# Side-chain replacements in a nanobody against an Aeromonas WYL protein

The target is a WYL domain-containing protein from Aeromonas.

Target sequence: MVGVSEGRLQAYPLSHIALVELSQQTFTRDALIQRQIDTDPTLWRSGMIEVLLKASAAIAINFQHRPLLPEQEIVKTLDDGSLLLSSRVLDANQILPVIKSWMPGLTVISPGFIHEQIVRDLRHLLTLMSQAPP

Starting nanobody, numbered sequentially along the chain: QVQLVESGGGLVQAGGSLRLSCAASGSISGDSKRGWYRQAPGKQRELVATITDDGLIKYADSVKGRFTISRDNAKNTVYLQMNSLKPEDTAVYYCRHKLVRYGILNSYWGQGTQVTVSS

Here is the predicted structure of the unmutated complex.
């Protein structure tokens, strides 16, 4: 009979480690891209997607200690301790890993096409997870 | 839509002072963060100062103690008082108005105003 402790130990996902490693690689590439953007006024004045996010009170301190989003700014601290955050990106893919890393505490309010992309991805995942193995 | 008009730039001797103004017109109600940025030719855009609706102020280390950001909500205007100017402060200065209305975030930029500090 296989012990449950062996299964738990071996089944512990490395997903948090993989997400941190992927986020660090994405952050390094994004930092290089951000430096190029900041040098070019045609990009930083008008070529960016403005993203409004909400960080729940439970995770707010993580965003207050350091920026975790491209061009992160705190727009307002809400009365319940949650944050309205802004981020500026060229592409939704610059922000999606961070949103997924902090789910469900970090949500996109706008723009609508990013919000809808996240919702669509979550519905697809739920569908896949609800299906019985063949 | 929000329109931003900067004024107050110019040529000044080192050690001198200038006061920049950024007047906002149009629909400006909502949560906002306003500020000043600058860029010298070939350099990266640099944050200078920001002020939020609830009065939180931040400065770049390079300008602390010399520059003061303030606002006049009745005139929908943000100011940057620049004292003890150095040649290194030479740049185009841009005001920015970041506005949240109806769950939508918009960032507005002024046209820029040149500040030149001669030695």
């Amino acid at each position: 009979m296989v012990g449950v402790s062996e299964g738990r130990l071996q089944a512990y996902p490395l997903s948090h480690i993989a997400l941190v490693e992927l986020s660090q690689q994405t952050f390094t590439r994004d930092a290089l891209i951000q430096r190029q953007i900041d040098t070019d006024p045609t990009l930083w004045r008008s070529g960016m997607i403005e993203v409004l996010l909400k960080a729940s009170a439970a995770i707010a301190i993580n965003f207050q200690h350091r920026p975790l989003l491209p061009e992160q700014e705190i727009v307002k601290t809400l009365d319940d301790g949650s944050l309205l955050l802004s981020s500026r990106v060229l592409d939704a893919n610059q922000i999606l890993p961070v949103i997924k890393s902090w789910m469900p505490g970090l949500t996109v309010i706008s723009p609508g096409f990013i919000h809808e992309q996240i919702v669509r991805d979550l519905r697809h995942l739920l569908t896949l997870m609800s299906q019985a193995p063949p | 839509q929000v329109q931003l008009v900067e004024s107050g730039g110019g040529l000044v001797q080192a050690g001198g002072s200038l006061r920049l103004s950024c007047a906002a017109s149009g629909s400006i109600s909502g949560d906002s963060k306003r500020g000043w940025y600058r860029q010298a030719p070939g350099k990266q855009r640099e944050l200078v100062a920001t002020i939020t609706d609830d009065g939180l102020i931040k400065y770049a280390d390079s300008v602390k103690g010399r520059f003061t950001i303030s606002r006049d909500n009745a005139k929908n205007t943000v100011y940057l008082q620049m004292n003890s100017l150095k040649p290194e402060d030479t740049a185009v200065y841009y005001c920015r108005h970041k506005l949240v209305r109806y769950g939508i975030l918009n960032s507005y930029w002024g046209q820029g105003t040149q500040v030149t500090v001669s030695s």

All structures and binding outcomes here are computed predictions, and none comes from an assay.

## 1. S32→D + K98→R

The starting nanobody is the first parent sequence. Its S32, in CDR1, has no steady target contact, while K98, in CDR3, forms a salt bridge with target E73 and a hydrogen bond with target S86.

Our calculations indicate that the pair strongly disfavors complex formation, and the parent stays. No reliable pose emerges. Disturbing the lysine's polar contacts is a plausible cause, but this variant cannot separate the replacements.

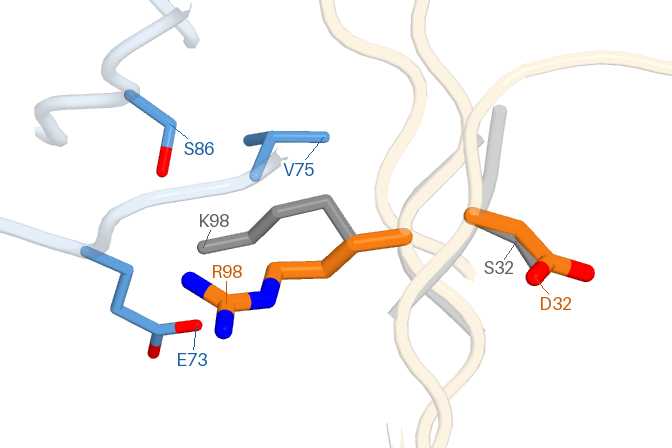
S32→D and K98→R laid onto the parent's pose near target E73, V75 and S86, with old side chains gray, new ones orange and target residues blue. Here and below, any dashes link polar atoms that lie close in one sampled model; a bond that most other predictions lack is treated as absent in the text.

## 2. K58→R + K98→R

Binder K58, in CDR2, makes no lasting contact, and K98 engages target E73 and S86.

In silico, affinity declines steeply relative to the parent, and the variant is dropped. Its placement on the target is uncertain. Suspicion falls on K98→R, shared with variant 1: arginine keeps the charge but ends in a broader, flat group.

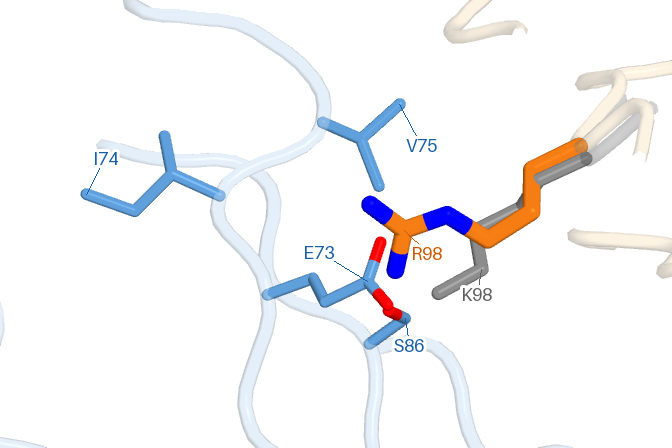
K98→R overlaid on the parent's pose, with target E73, I74, V75 and S86.

## 3. K33→P + L105→F

Binder K33, in CDR1, pairs with target E73. L105, in CDR3, rests against target E50, L52 and S86.

When you put both replacements into the binder, predicted affinity falls sharply, so neither is kept. The complex has no dependable structure. Proline removes the charge and constrains the backbone, while phenylalanine may crowd the target's strands. Either could be responsible.

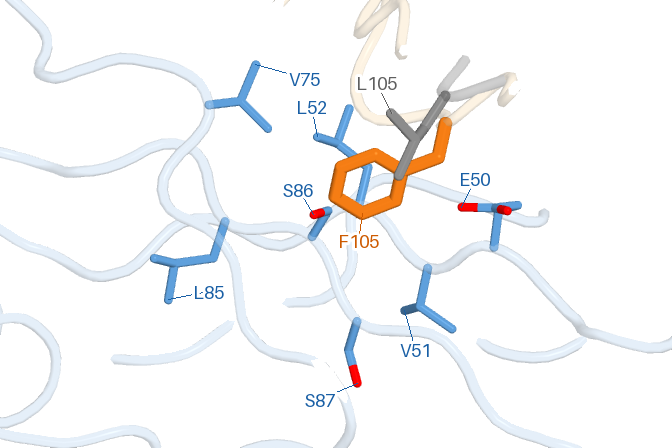
L105→F overlaid on the parent's pose, near target E50, L52 and S86.

## 4. K33→Q + D54→S

Binder K33, salt-bridged to target E73, becomes a neutral amide. D54, in CDR2, has no regular partner.

The predicted binding call is a gain, and this variant becomes the parent sequence. In a shifted pose, Q33 hydrogen-bonds to target E73 and the I74 backbone and lies against V75, while S54 grazes target T77. Binder L56 now meets target I74, K58 bonds to the target Q64 backbone, and K98 adds a salt bridge to target E50. Binder Q39 lets go of target D38, T39 and P41.

Glutamine both donates and accepts hydrogen bonds, which may suit this exposed strand. Removing the charge at 54 could also contribute.

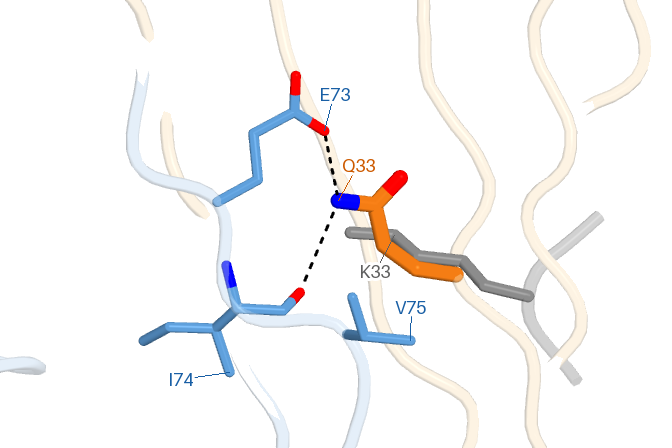
K33→Q with target E73, I74 and V75.

## 5. K98→R

Binder K98 now bridges target E50 and E73, touches V75 and hydrogen-bonds to S86.

Assessed for binding, the variant is predicted to hold the target less strongly than the parent, so lysine stays. R98 keeps the polar contacts but loses V75. As the pose moves, binder R45 reaches target P41 and T42 and binder R96 pairs with target D40, but K58 loses its bond to target Q64. Lysine's shape appears to matter here along with its charge.

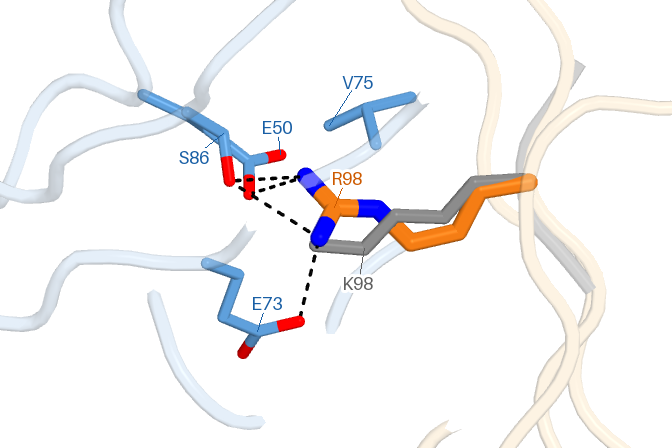
K98→R with target E50, E73, V75 and S86, the parent overlaid on the new pose.

## 6. S32→D

In the current parent, binder S32 only brushes target V75.

Our calculations indicate that S32→D favors complex formation, and it is carried forward. D32 still scarcely reaches V75, but the pose adjusts and binder R96 settles against target W44. The local contacts do not explain the gain. The result adds to the suspicion that K98→R hurt variant 1, although the parent differs.

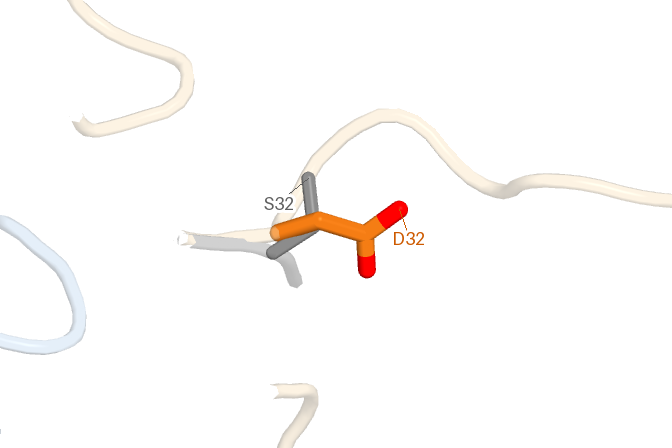
S32→D, the parent overlaid on the new pose, with no target residue close enough to draw.

## 7. R96→K + L105→K

In CDR3, R96 lies against target W44 and forms a salt bridge with target E50, which binder L105 also touches.

In silico, affinity drops far below the parent's, and the pair is discarded. No trustworthy pose is found. Lysine might seem a good match for a glutamate, but it shortens the reach at 96 and puts a charge in place of nonpolar packing at 105. Either change may be costly.

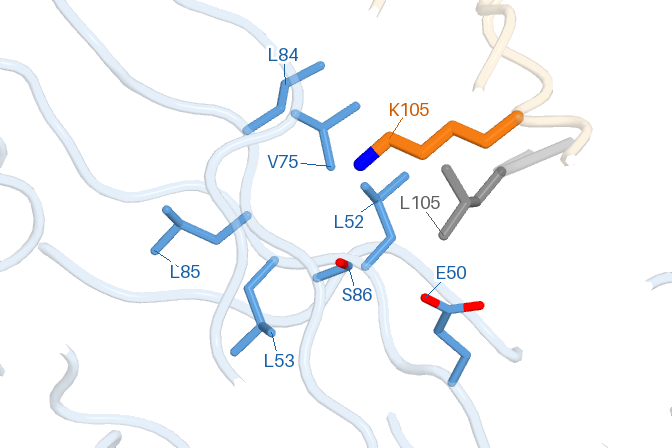
L105→K overlaid on the parent's pose, near target E50, L52, V75 and L84.

## 8. L99→N + S107→L

Neither of these CDR3 residues touches the target consistently in the parent.

With both replacements in the binder, predicted affinity falls, and the parent stands. N99 remains unengaged, while L107 leans on target E50. The pose shifts, separating binder Y37 and L47 from target E73, and binder R96 from target W44. The added contact may come at the expense of existing packing, or L99 may have supported the loop.

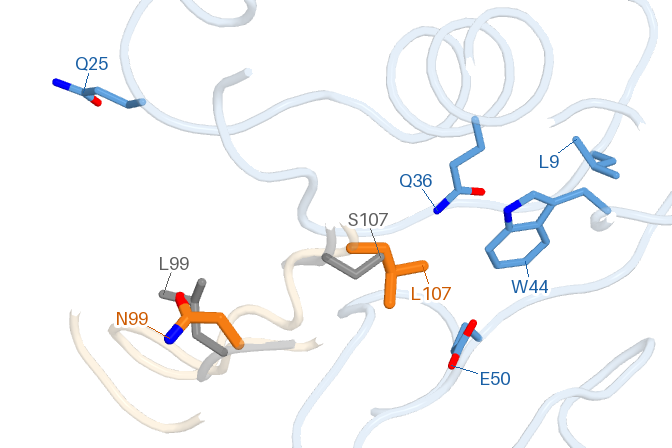
L99→N and S107→L, with target residues including W44 and E50.

## 9. L56→M

Binder L56, in CDR2, sits against target I74.

The computed binding call is essentially no change, so the parent keeps leucine. M56 retains I74 and also reaches target Q64. Either hydrophobic side chain seems able to cover the isoleucine, and methionine's flexibility may offset its extra contact.

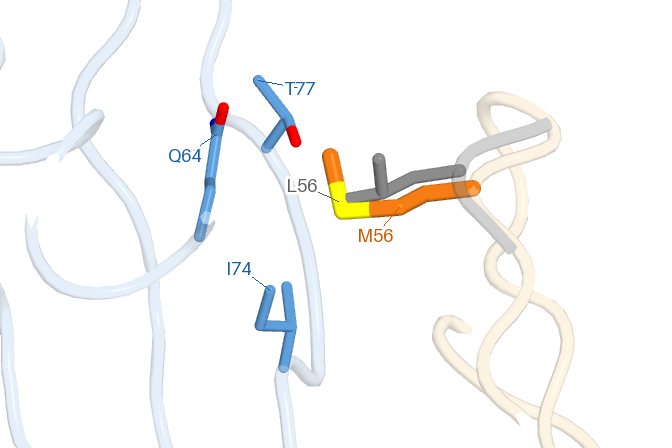
L56→M with target Q64, I74 and T77.

## 10. R96→K + R101→K

Binder R96 contacts target W44 and pairs with target E50. R101, also in CDR3, has no stable partner.

This variant is predicted to bind less strongly than the parent and is set aside. K96 loses both contacts and only skims target E73, while K101 stays free. In the altered pose, binder S107 hydrogen-bonds to target E50 and binder W109 leaves target W44. The lost salt bridge is the likeliest cause, though R96→K is not tested alone.

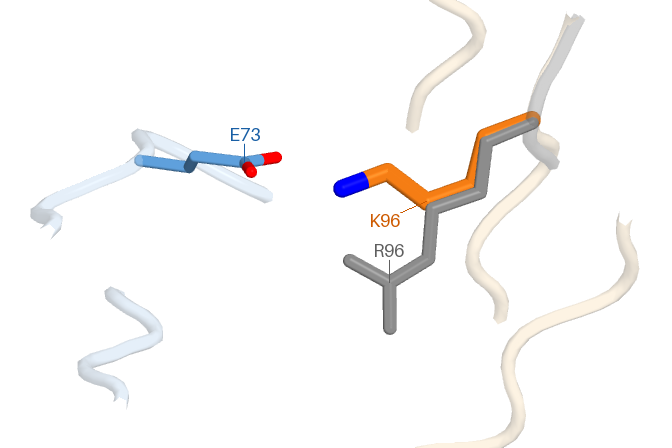
R96→K with target E73, the parent overlaid on the new pose.

## 11. K58→R + Y108→K

Binder K58 rests on target Q64 and hydrogen-bonds to its backbone. Y108, in CDR3, makes no persistent contact.

Our calculations indicate that the pair favors complex formation, and both replacements join the parent sequence. R58 keeps the Q64 contacts and extends onto target I74, while K108 remains unengaged. Binder R96 and W109 both lose target W44, so that packing appears dispensable. Arginine's broader surface may explain the gain, but the added positive charge at 108 could also help.

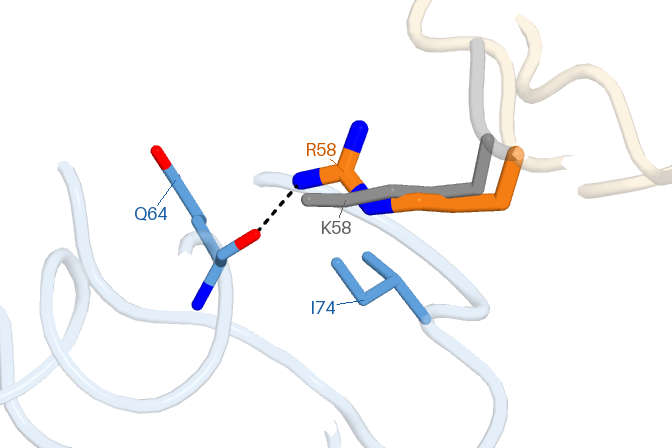
K58→R with target Q64 and I74.

## 12. D53→S + L105→D

Binder D53, in CDR2, forms a salt bridge with target K76, and L105 lies against target E50.

In silico, affinity declines severely, and the parent is retained. The variant has no well-defined binding mode. Both replacements could plausibly hurt: one removes a charge pair, and the other places a carboxylate beside the target's glutamate.

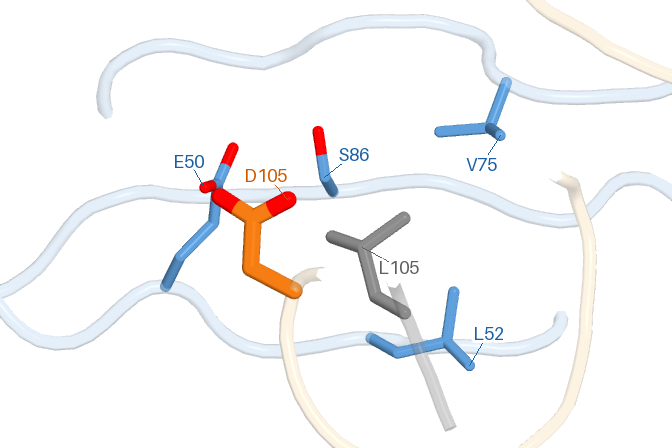
L105→D overlaid on the parent's pose, with target E50, L52, V75 and S86.

## 13. L56→S + V100→L

Binder L56 covers target I74, while V100, in CDR3, nestles against target L52 and L84.

When you make both replacements, expected affinity plunges, so neither is adopted. No convincing complex is modelled. Serine gives up the nonpolar surface that leucine and methionine both supply at 56, and leucine may be too large at 100. Their effects cannot be separated.

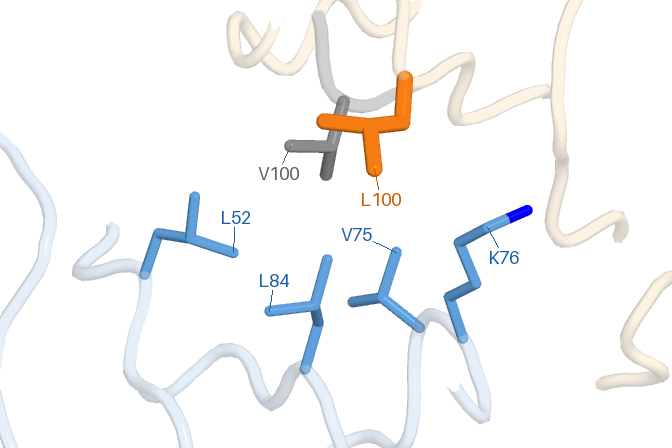
V100→L overlaid on the parent's pose, with target L52, V75, K76 and L84.

## 14. Q33→E + R96→D

Binder Q33 bonds to target E73 and the I74 backbone and touches V75. Binder R96 pairs with target E50.

The predicted binding call is a large loss, leaving the parent unchanged. The pose is unresolved, but repulsion is a reasonable inference, since each new acid replaces the partner of a target glutamate.

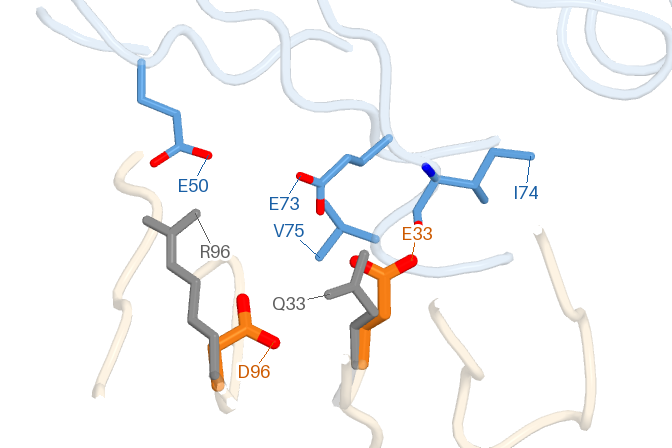
Q33→E and R96→D overlaid on the parent's pose, with target E50, E73, I74 and V75.

## 15. Q33→R + S54→R

Binder Q33 engages the target strand from E73 to V75, and S54 lightly touches target T77.

The variant is predicted to bind far less strongly than the parent and is not kept. It cannot be placed with confidence. Lysine at 33 allowed a pose in the starting design, so positive charge there is an incomplete explanation. R33 may be too bulky, or R54 may be repelled by target K76.

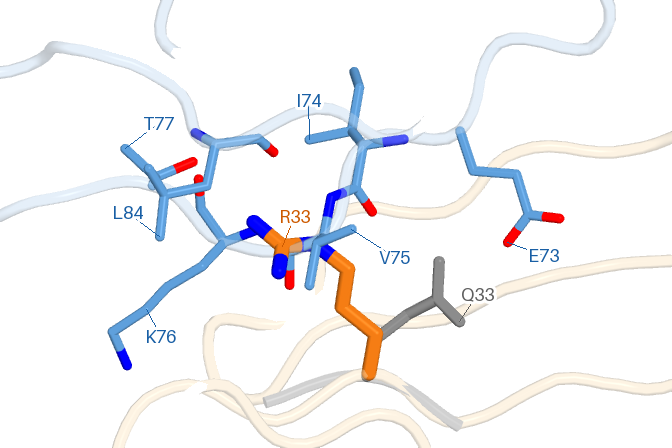
Q33→R overlaid on the parent's pose, near target E73, I74, V75 and K76.

## 16. T50→V + I104→D

Binder T50, in CDR2, grazes target E73. I104, in CDR3, has marginal contact with target L52 and S110.

Our calculations indicate that the pair heavily disfavors complex formation, and the parent stays. No reliable pose results, and such light contacts do not readily explain the loss. Aspartate may be poorly tolerated near target L52 and E50, or either replacement may alter a loop's shape.

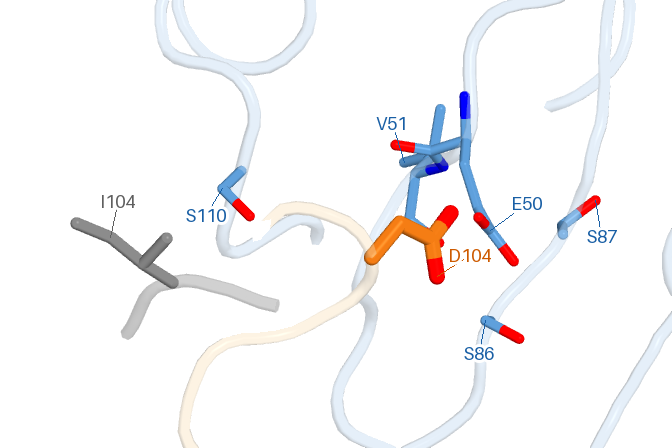
I104→D overlaid on the parent's pose, near target E50, S86 and S110.

## The final design and what the target favors

The best design is variant 11, which carries S32→D + K33→Q + D54→S + K58→R + Y108→K. It is predicted to bind far better than the start, with a confidently modelled interface in which binder D32 forms a salt bridge with target K76.

Final sequence: QVQLVESGGGLVQAGGSLRLSCAASGSISGDDQRGWYRQAPGKQRELVATITDSGLIRYADSVKGRFTISRDNAKNTVYLQMNSLKPEDTAVYYCRHKLVRYGILNSKWGQGTQVTVSS

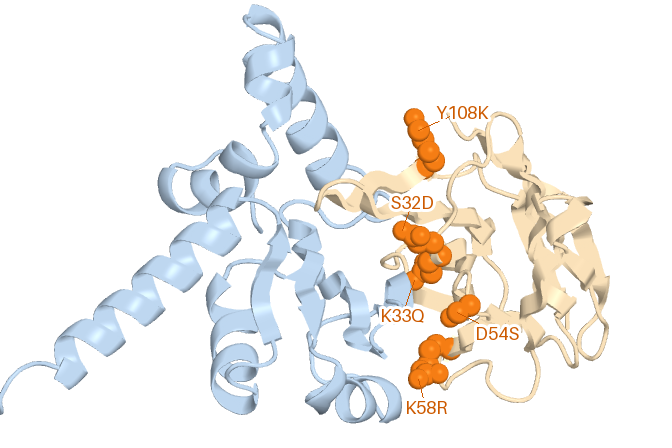
The whole final complex, with the target pale blue, the binder pale orange and side chains that differ from the start as orange spheres.

The predictions favor a binder that matches the charges along the target's strands. Lysine at 98 spans target E50 and E73, arginine at 96 pairs with E50, and framework R45 pairs with target E71. Aspartates at 32 and 53 meet target K76. A neutral glutamine at 33 bonds to target E73 and the neighboring backbone, with binder Y37 and L47 also against E73.

They also favor close packing on the target's nonpolar side chains. Leucine or methionine at 56 covers target I74, joined by arginine at 58, which bonds to the target Q64 backbone. Valine at 100 fits against target L52 and L84, and leucine at 105 lies along nearby target E50.

The clearest replacement to avoid is K98→R, which lowers predicted binding on its own. Evidence from paired replacements is less direct, but argues against acids at 33, 96, 104 or 105, proline or arginine at 33, lysine at 96 or 105, a small polar residue at 56, and extra bulk at 100 or 105.